Student: The target is the RGS domain of rat Regulator of G-protein signaling 18: SFDKLLSHRDGVDAFTRFLKTEFSEENIEFWVACEDFKKCTEPQQLILKAKSIYEKFIKNDAPKEVNLDFHTKEVITKSIAQPTLHSFDAAQSRVCQLMEHDSYKRFLKSEIYLHLI

The starting binder is a nanobody: QVQLQESGGGLVQPGGSLRLSCAASGFFSKDIFSSWVRQAPGEGREWVSQIRKREDETEYADSVKGRFTIARDNVKNTLYLLMDSLKSDDTAVYYCARKFKVPLPDGGYRFFVVWGQGTQVTVSS

Structure prediction before any mutation:
């Protein structure tokens, strides 16, 4: 399952390699960054990590910009100065669903996946 | 629109070098990055390298690190792949690709990829 794939480092690495052949690896990188963000226990670190995620994945013309609707981006932009552990949840869920219902199905047929198993 | 044409492939001995070129014509101001992908006979596609427009940041697959160099010439709108220390495993059709970002009326974006036709690289003794 997609959930099981994401729970293993080798699975995430293989899926990342596959997404690179489709030029959509920013999606899995964002998902991983959000998982790391939610493990943060220090308030100063939370602010720094949120800013890092915003600058890399969310900001207009970011180097690894993920495809989000305007409203989701606007909510994140307004919360970035005082983030919570939930600041990226809606965005992460949307990106995860896109990967599961599209890219993951192609990945299961790929040579990369077949060599993983 | 954007059209990509690869050249520079051919037959080379193991340990040899080649330079691939990918000439681009058309609209370039909204591209995000340029990339090389290869496909060996009977294999799936393997990402090789990319270079981002904004920061000239390069990335390489582990299989080619230290041997291949991606570069671009913005004046000529040409992407290069310099391949050194070639091995038989490098035999493949090499494609260049560019990723673009197209704005939508709702403030979102559509991402879009253009591919070249491919150039054959054969490494044999």
């Amino acid at each position: 399952s997609f959930d099981k794939l994401l729970s293993h480092r080798d699975g995430v690495d293989a899926f990342t390699r596959f997404l690179k052949t489709e030029f959509s690896e920013e999606n899995i990188e964002f998902w991983v960054a959000c998982e790391d963000f939610k493990k943060c226990t220090e308030p100063q670190q939370l602010i720094l990590k949120a800013k890092s995620i915003y600058e890399k994945f969310i900001k207009n013309d970011a180097p690894k910009e993920v495809n989000l609707d305007f409203h989701t981006k606007e909510v994140i932009t307004k919360s970035i100065a005082q983030p919570t552990l939930h600041s990226f949840d809606a965005a992460q869920s949307r990106v995860c669903q896109l990967m599961e219902h599209d890219s993951y199905k192609r990945f299961l047929k790929s040579e990369i996946y077949l060599h993983l198993i | 629109q954007v059209q990509l044409q690869e050249s520079g492939g051919g037959l080379v001995q193991p340990g040899g070098s080649l330079r691939l070129s990918c000439a681009a014509s058309g609209f370039f101001s909204k591209d995000i990055f340029s990339s090389w992908v290869r496909q060996a006979p009977g294999e799936g596609r393997e990402w090789v390298s990319q270079i981002r427009k904004r920061e000239d940041e390069t990335e390489y697959a582990d299989s080619v690190k230290g041997r291949f160099t991606i570069a671009r010439d913005n004046v000529k709108n040409t992407l290069y792949l310099l391949m050194d220390s070639l091995k038989s495993d490098d035999t493949a059709v090499y494609y260049c690709a560019r990723k673009f970002k197209v704005p939508l009326p709702d403030g979102g974006y559509r991402f879009f990829v253009v591919w070249g036709q491919g150039t054959q690289v054969t490494v044999s003794s």

Where do they meet?

Tutor: All structures and outcomes here are computed predictions, and none comes from an assay. Numbering runs sequentially along each chain, without an antibody scheme. Target Phe23, in a loop, nestles among binder Phe33, Ser35, Val37, Ala97, Val113 and Trp115. The binder's CDR3 loop also reaches target Asn67 and the acidic Glu26, Asp61 and Glu65.

Student: Binder Arg52, in CDR2, hydrogen-bonds to the backbone of target Pro63 and lies near the similarly charged Lys64. Does Arg52Glu leave binding intact?

Tutor: Yes, predicted binding is essentially untouched, and the parent sequence stays. Glu52 only grazes both residues. Relief from repulsion may offset the lost hydrogen bond.

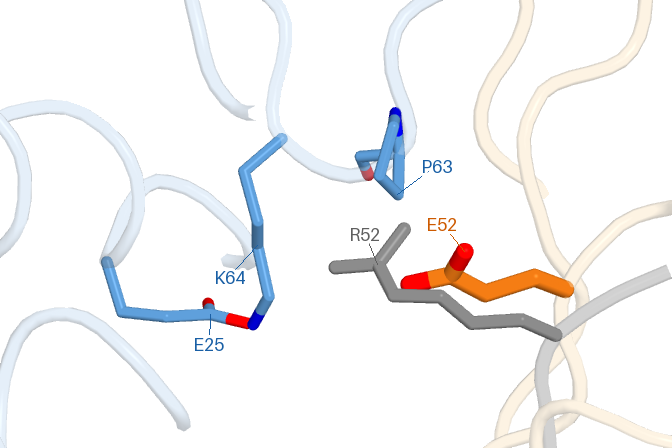
Arg52Glu is shown with the old side chain gray, the new one orange, and target Glu25, Pro63 and Lys64 blue. The close-ups each come from a single predicted structure, whose polar contacts are dashed; the discussion ignores those that don't recur across predictions.

Student: Binder Val113, in CDR3, rests against target Phe23. How does Val113Ala alter recognition?

Tutor: Modelled recognition is unchanged, so valine stays. Alanine still meets Phe23, which may suffice, and the backbone of binder Gly44 gains a hydrogen bond to target Glu111.

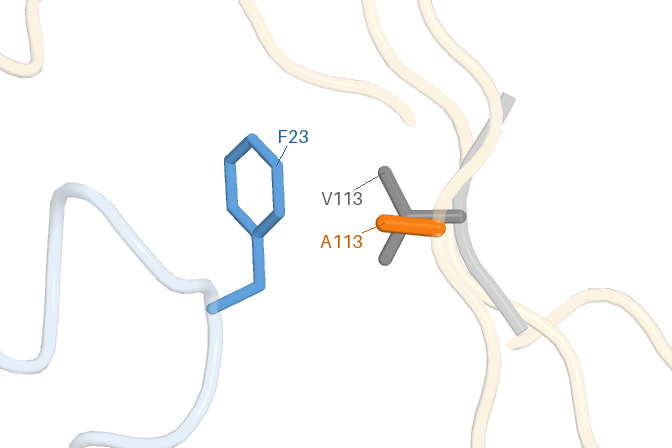
Val113Ala is shown beside target Phe23.

Student: What's the binding verdict on Val113Phe, at that same contact?

Tutor: Unfavorable: weaker predicted binding, with no reliable placement on the target. Since valine and alanine both fit, the ring probably crowds Phe23.

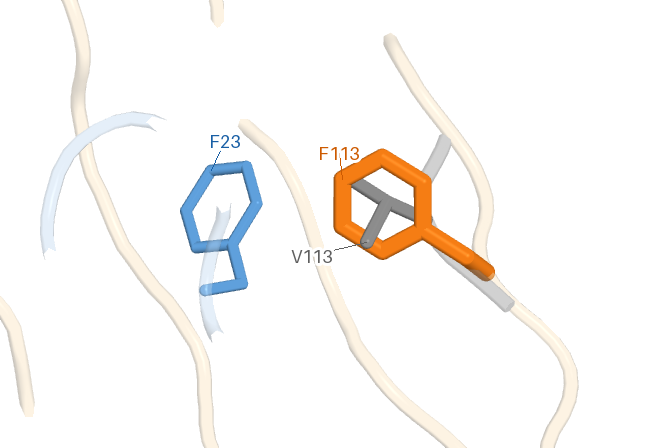
Val113Phe is shown beside target Phe23.

Student: Binder Phe100, in CDR3, has no consistent target contact. Does Phe100Leu leave binding intact?

Tutor: Yes, the prediction is about the same, and Phe100 stays. Leucine finds no steady partner either, which may be why, although binder Lys30 now touches target Asp61.

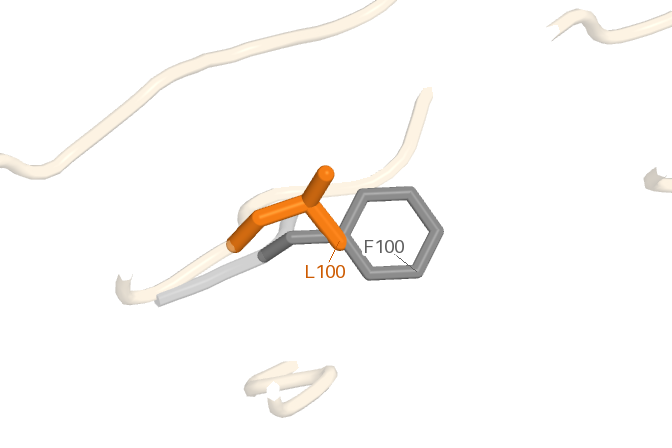
Phe100Leu is shown with no target residue near enough to draw.

Student: Binder Tyr109, in CDR3, brushes target Asn60, Glu65, Asn67 and Lys73. How does Tyr109Met alter recognition?

Tutor: Computed recognition is unchanged, so the parent sequence stands. Methionine skims target Glu65, Asn67 and Leu68, suggesting that neither side chain contributes much.

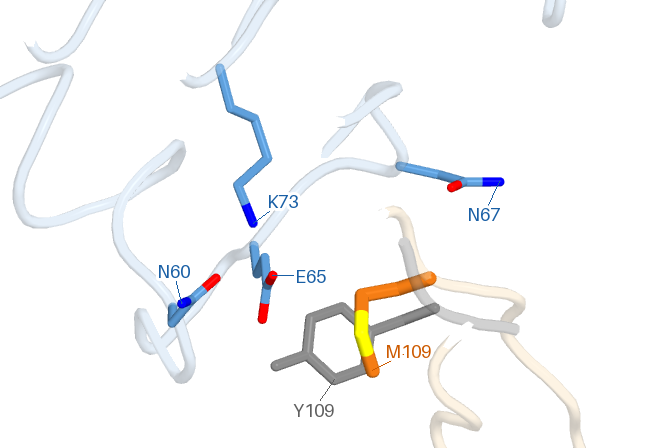
Tyr109Met appears with target Asn60, Glu65, Asn67 and Lys73.

Student: Binder Gly108, in CDR3, just reaches target Leu68. What's the verdict on Gly108Arg?

Tutor: Favorable: much stronger predicted binding, and this becomes the parent sequence. Arg108 lies against target Asn67, Leu68 and Asp69, while binder Asp106 gains contact with Asp69. The long side chain probably covers loop surface that glycine leaves bare. Its charge may also suit Asp69, though no salt bridge appears.

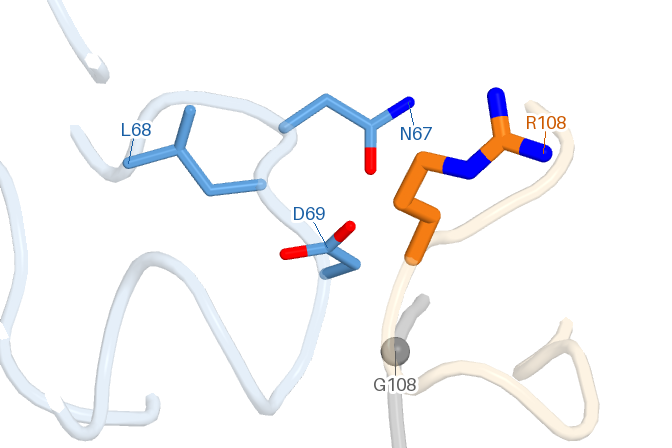
Gly108Arg appears with target Asn67, Leu68 and Asp69.

Student: Binder Arg52 now both leans on target Pro63 and bonds to its backbone. Does Arg52Tyr leave binding intact?

Tutor: Yes, expected binding hardly moves, and Arg52 stays. Tyrosine still touches Pro63 but hydrogen-bonds to target Lys64 instead, plausibly an even trade. Binder Asp106 loses its contact with target Asp69.

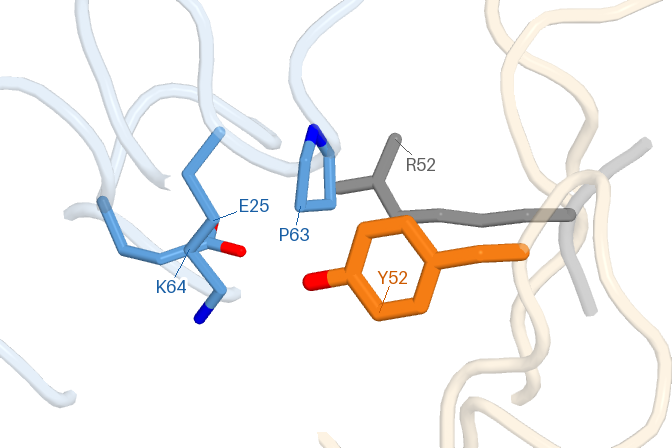
Arg52Tyr is drawn with target Glu25, Pro63 and Lys64.

Student: Binder Asp106, in CDR3, sits against target Asp69 and shares a backbone-to-backbone hydrogen bond with Phe70. How does Asp106Met alter recognition?

Tutor: Predicted recognition worsens. Methionine merely brushes Phe70, and binder Arg108 loses its packing against target Asn67 and Leu68, although binder Arg52 gains contact with target Lys64. The longer side chain may dislodge this stretch of CDR3.

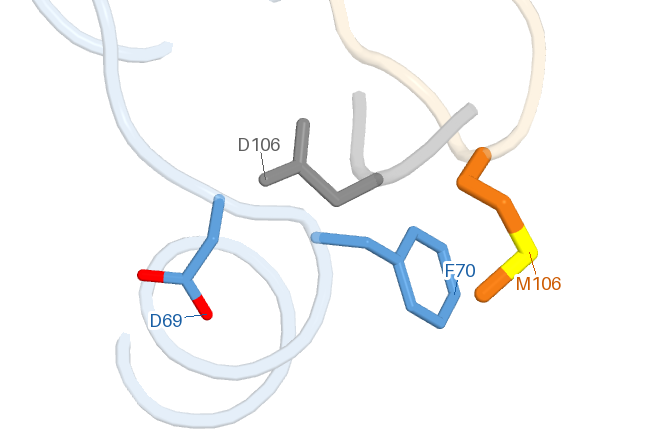
Asp106Met is drawn with target Asp69 and Phe70.

Student: Binder Lys101, in CDR3, forms salt bridges with target Asp61 and Glu65. What's the verdict on Lys101Arg?

Tutor: Favorable: stronger computed binding, so it joins Gly108Arg in the parent sequence. Arginine bridges the same two residues, so the contacts alone don't explain the gain. Its broad guanidinium group may span the carboxylates with better geometry.

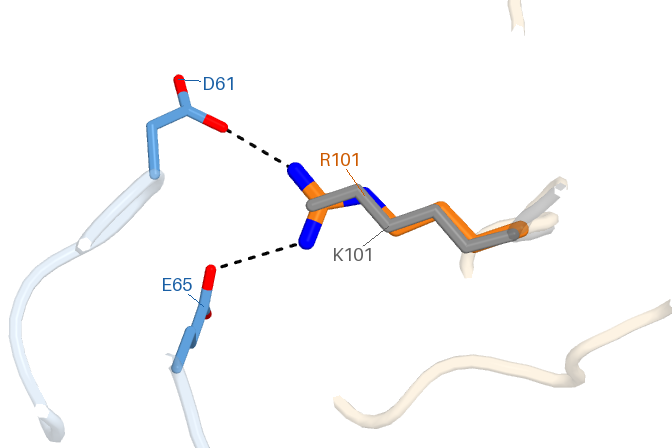
Lys101Arg is shown with target Asp61 and Glu65.

Student: Binder Gly107, in CDR3, lightly touches target Leu68, Asp69 and Phe70. Does Gly107Val leave binding intact?

Tutor: No, it severely impairs predicted binding, and no dependable bound arrangement emerges. The loop may need glycine's backbone freedom, or lack room for a branched side chain.

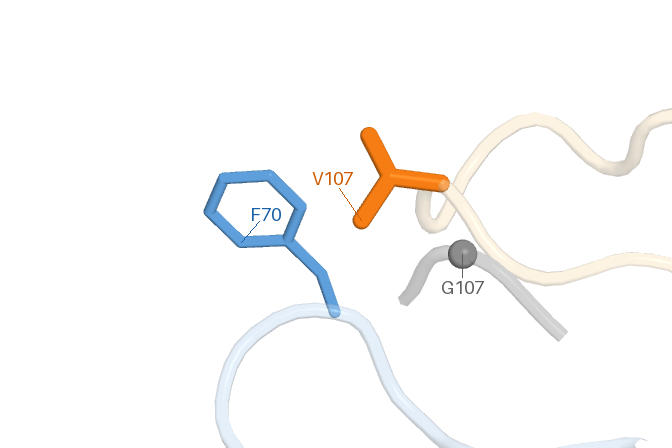
Gly107Val is shown with target Phe70.

Student: Back at binder Asp106, against target Asp69 and Phe70, how does Asp106His alter recognition?

Tutor: Modelled recognition worsens sharply. The complex is too uncertain to assign contacts, but a bulky ring may fit poorly here.

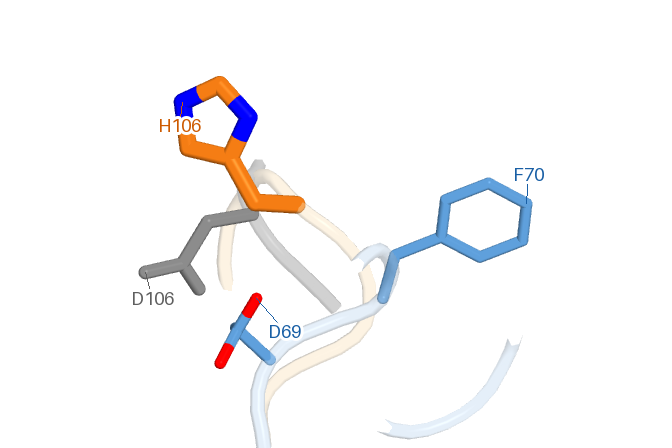
Asp106His appears with target Asp69 and Phe70.

Student: What's the verdict on Asp106Gly, which removes that side chain?

Tutor: Unfavorable: weaker predicted binding. The backbone bond to target Phe70 survives, but the Asp69 contact goes, and binder Arg108 comes near the likewise positive target Arg94. Aspartate's side chain therefore seems to help position the loop.

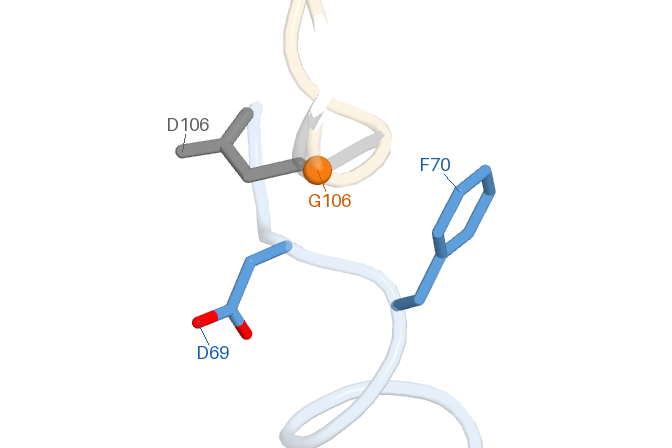
Asp106Gly appears with target Asp69 and Phe70.

Student: Does Asp106Glu, at the same spot beside target Asp69 and Phe70, leave binding intact?

Tutor: No, it greatly impairs computed binding. Glutamate only grazes Phe70, losing the backbone bond and the Asp69 contact. Charge alone appears insufficient: with methionine, histidine and glycine also faring worse, aspartate's size and shape probably matter. Asp106 stays.

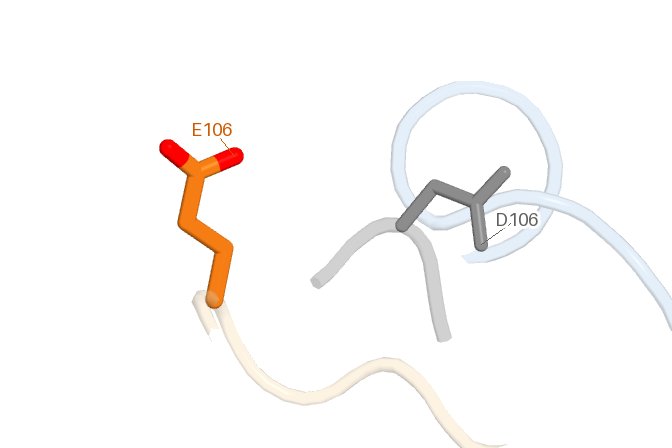
Asp106Glu is shown with the old binder laid onto the new pose and no target residue near enough to draw.

Student: Binder Phe33, in CDR1, presses against target Phe23. How does Phe33Tyr alter recognition?

Tutor: Predicted recognition is unchanged, so the substitution isn't kept. Tyrosine retains Phe23 and hydrogen-bonds to target Glu25. Binder Arg52 gains a salt bridge to target Glu26, while binder Glu59 approaches target Glu29. That repulsion, or the cost of stripping water from the hydroxyl, may cancel the gains.

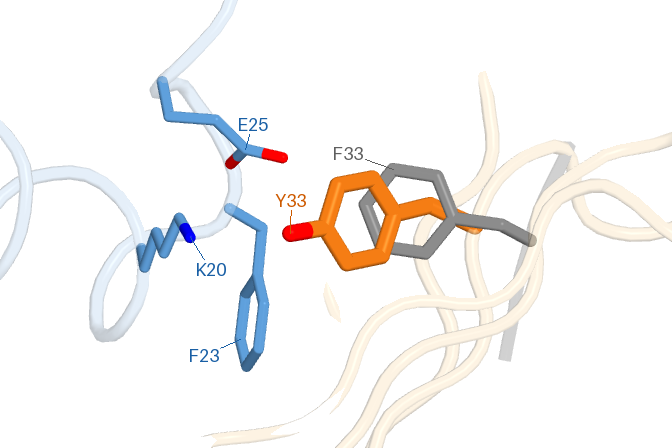
Phe33Tyr is drawn with target Lys20, Phe23 and Glu25.

Student: What's the verdict on Phe33Leu, at the same Phe23 contact?

Tutor: Favorable: stronger predicted binding, and it enters the parent sequence. Leucine still meets Phe23. The Glu26 bridge and Glu29 repulsion appear as they do with tyrosine, but binder Glu59 also bridges to target Lys20. A smaller hydrophobic residue may let the surfaces settle together better than either ring does.

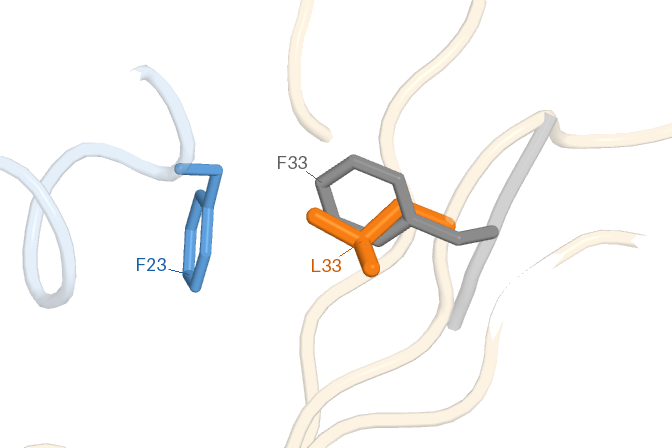
Phe33Leu is drawn with target Phe23.

Student: Binder Lys53, in CDR2, forms a salt bridge with target Asp61. Does Lys53Arg leave binding intact?

Tutor: Yes, modelled binding is essentially untouched, and Lys53 stays. Arginine makes the same bridge, so either positive side chain seems adequate.

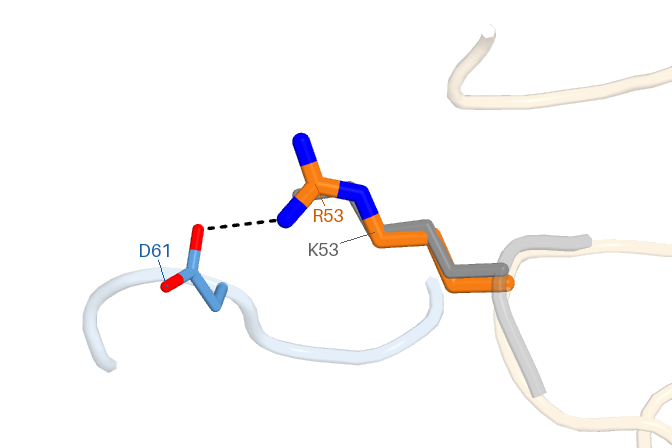
Lys53Arg is shown with target Asp61.

Student: Which variant ranks highest across the trials?

Tutor: Phe33Leu+Lys101Arg+Gly108Arg, which has a confidently modelled interface and is predicted to bind far better than the start. Its sequence is: QVQLQESGGGLVQPGGSLRLSCAASGFFSKDILSSWVRQAPGEGREWVSQIRKREDETEYADSVKGRFTIARDNVKNTLYLLMDSLKSDDTAVYYCARKFRVPLPDGRYRFFVVWGQGTQVTVSS

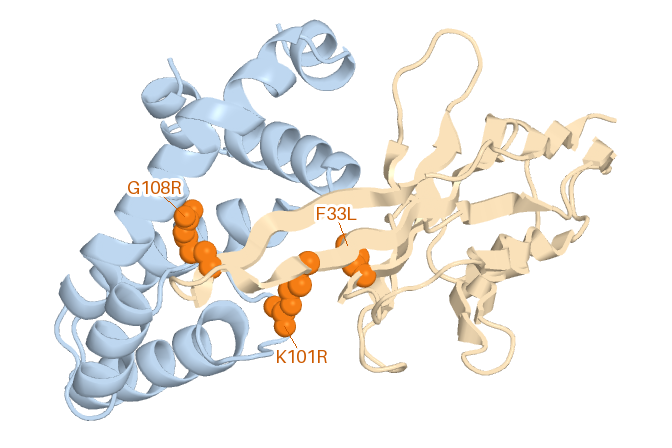
The whole final complex shows the target pale blue, the binder pale orange, and the Phe33Leu+Lys101Arg+Gly108Arg side chains as orange spheres.

Student: So what does this target want from a binder?

Tutor: The predictions favor a largely hydrophobic pocket around target Phe23, with leucine at binder position 33 and valine or alanine at 113. They favor positive side chains facing target Asp61 and Glu65: arginine at binder 101, and lysine or arginine at 53. Along the target's Asn67 to Phe70 stretch, binder Arg108 gives the largest predicted gain, with Asp106 and Gly107 best preserved beside it.

They disfavor phenylalanine at binder 113, valine at 107 and every replacement tried at 106, even glutamate. The substitutions at 52, 100 and 109 make little difference, and an added hydrogen bond, as with binder Tyr33, need not improve predicted binding.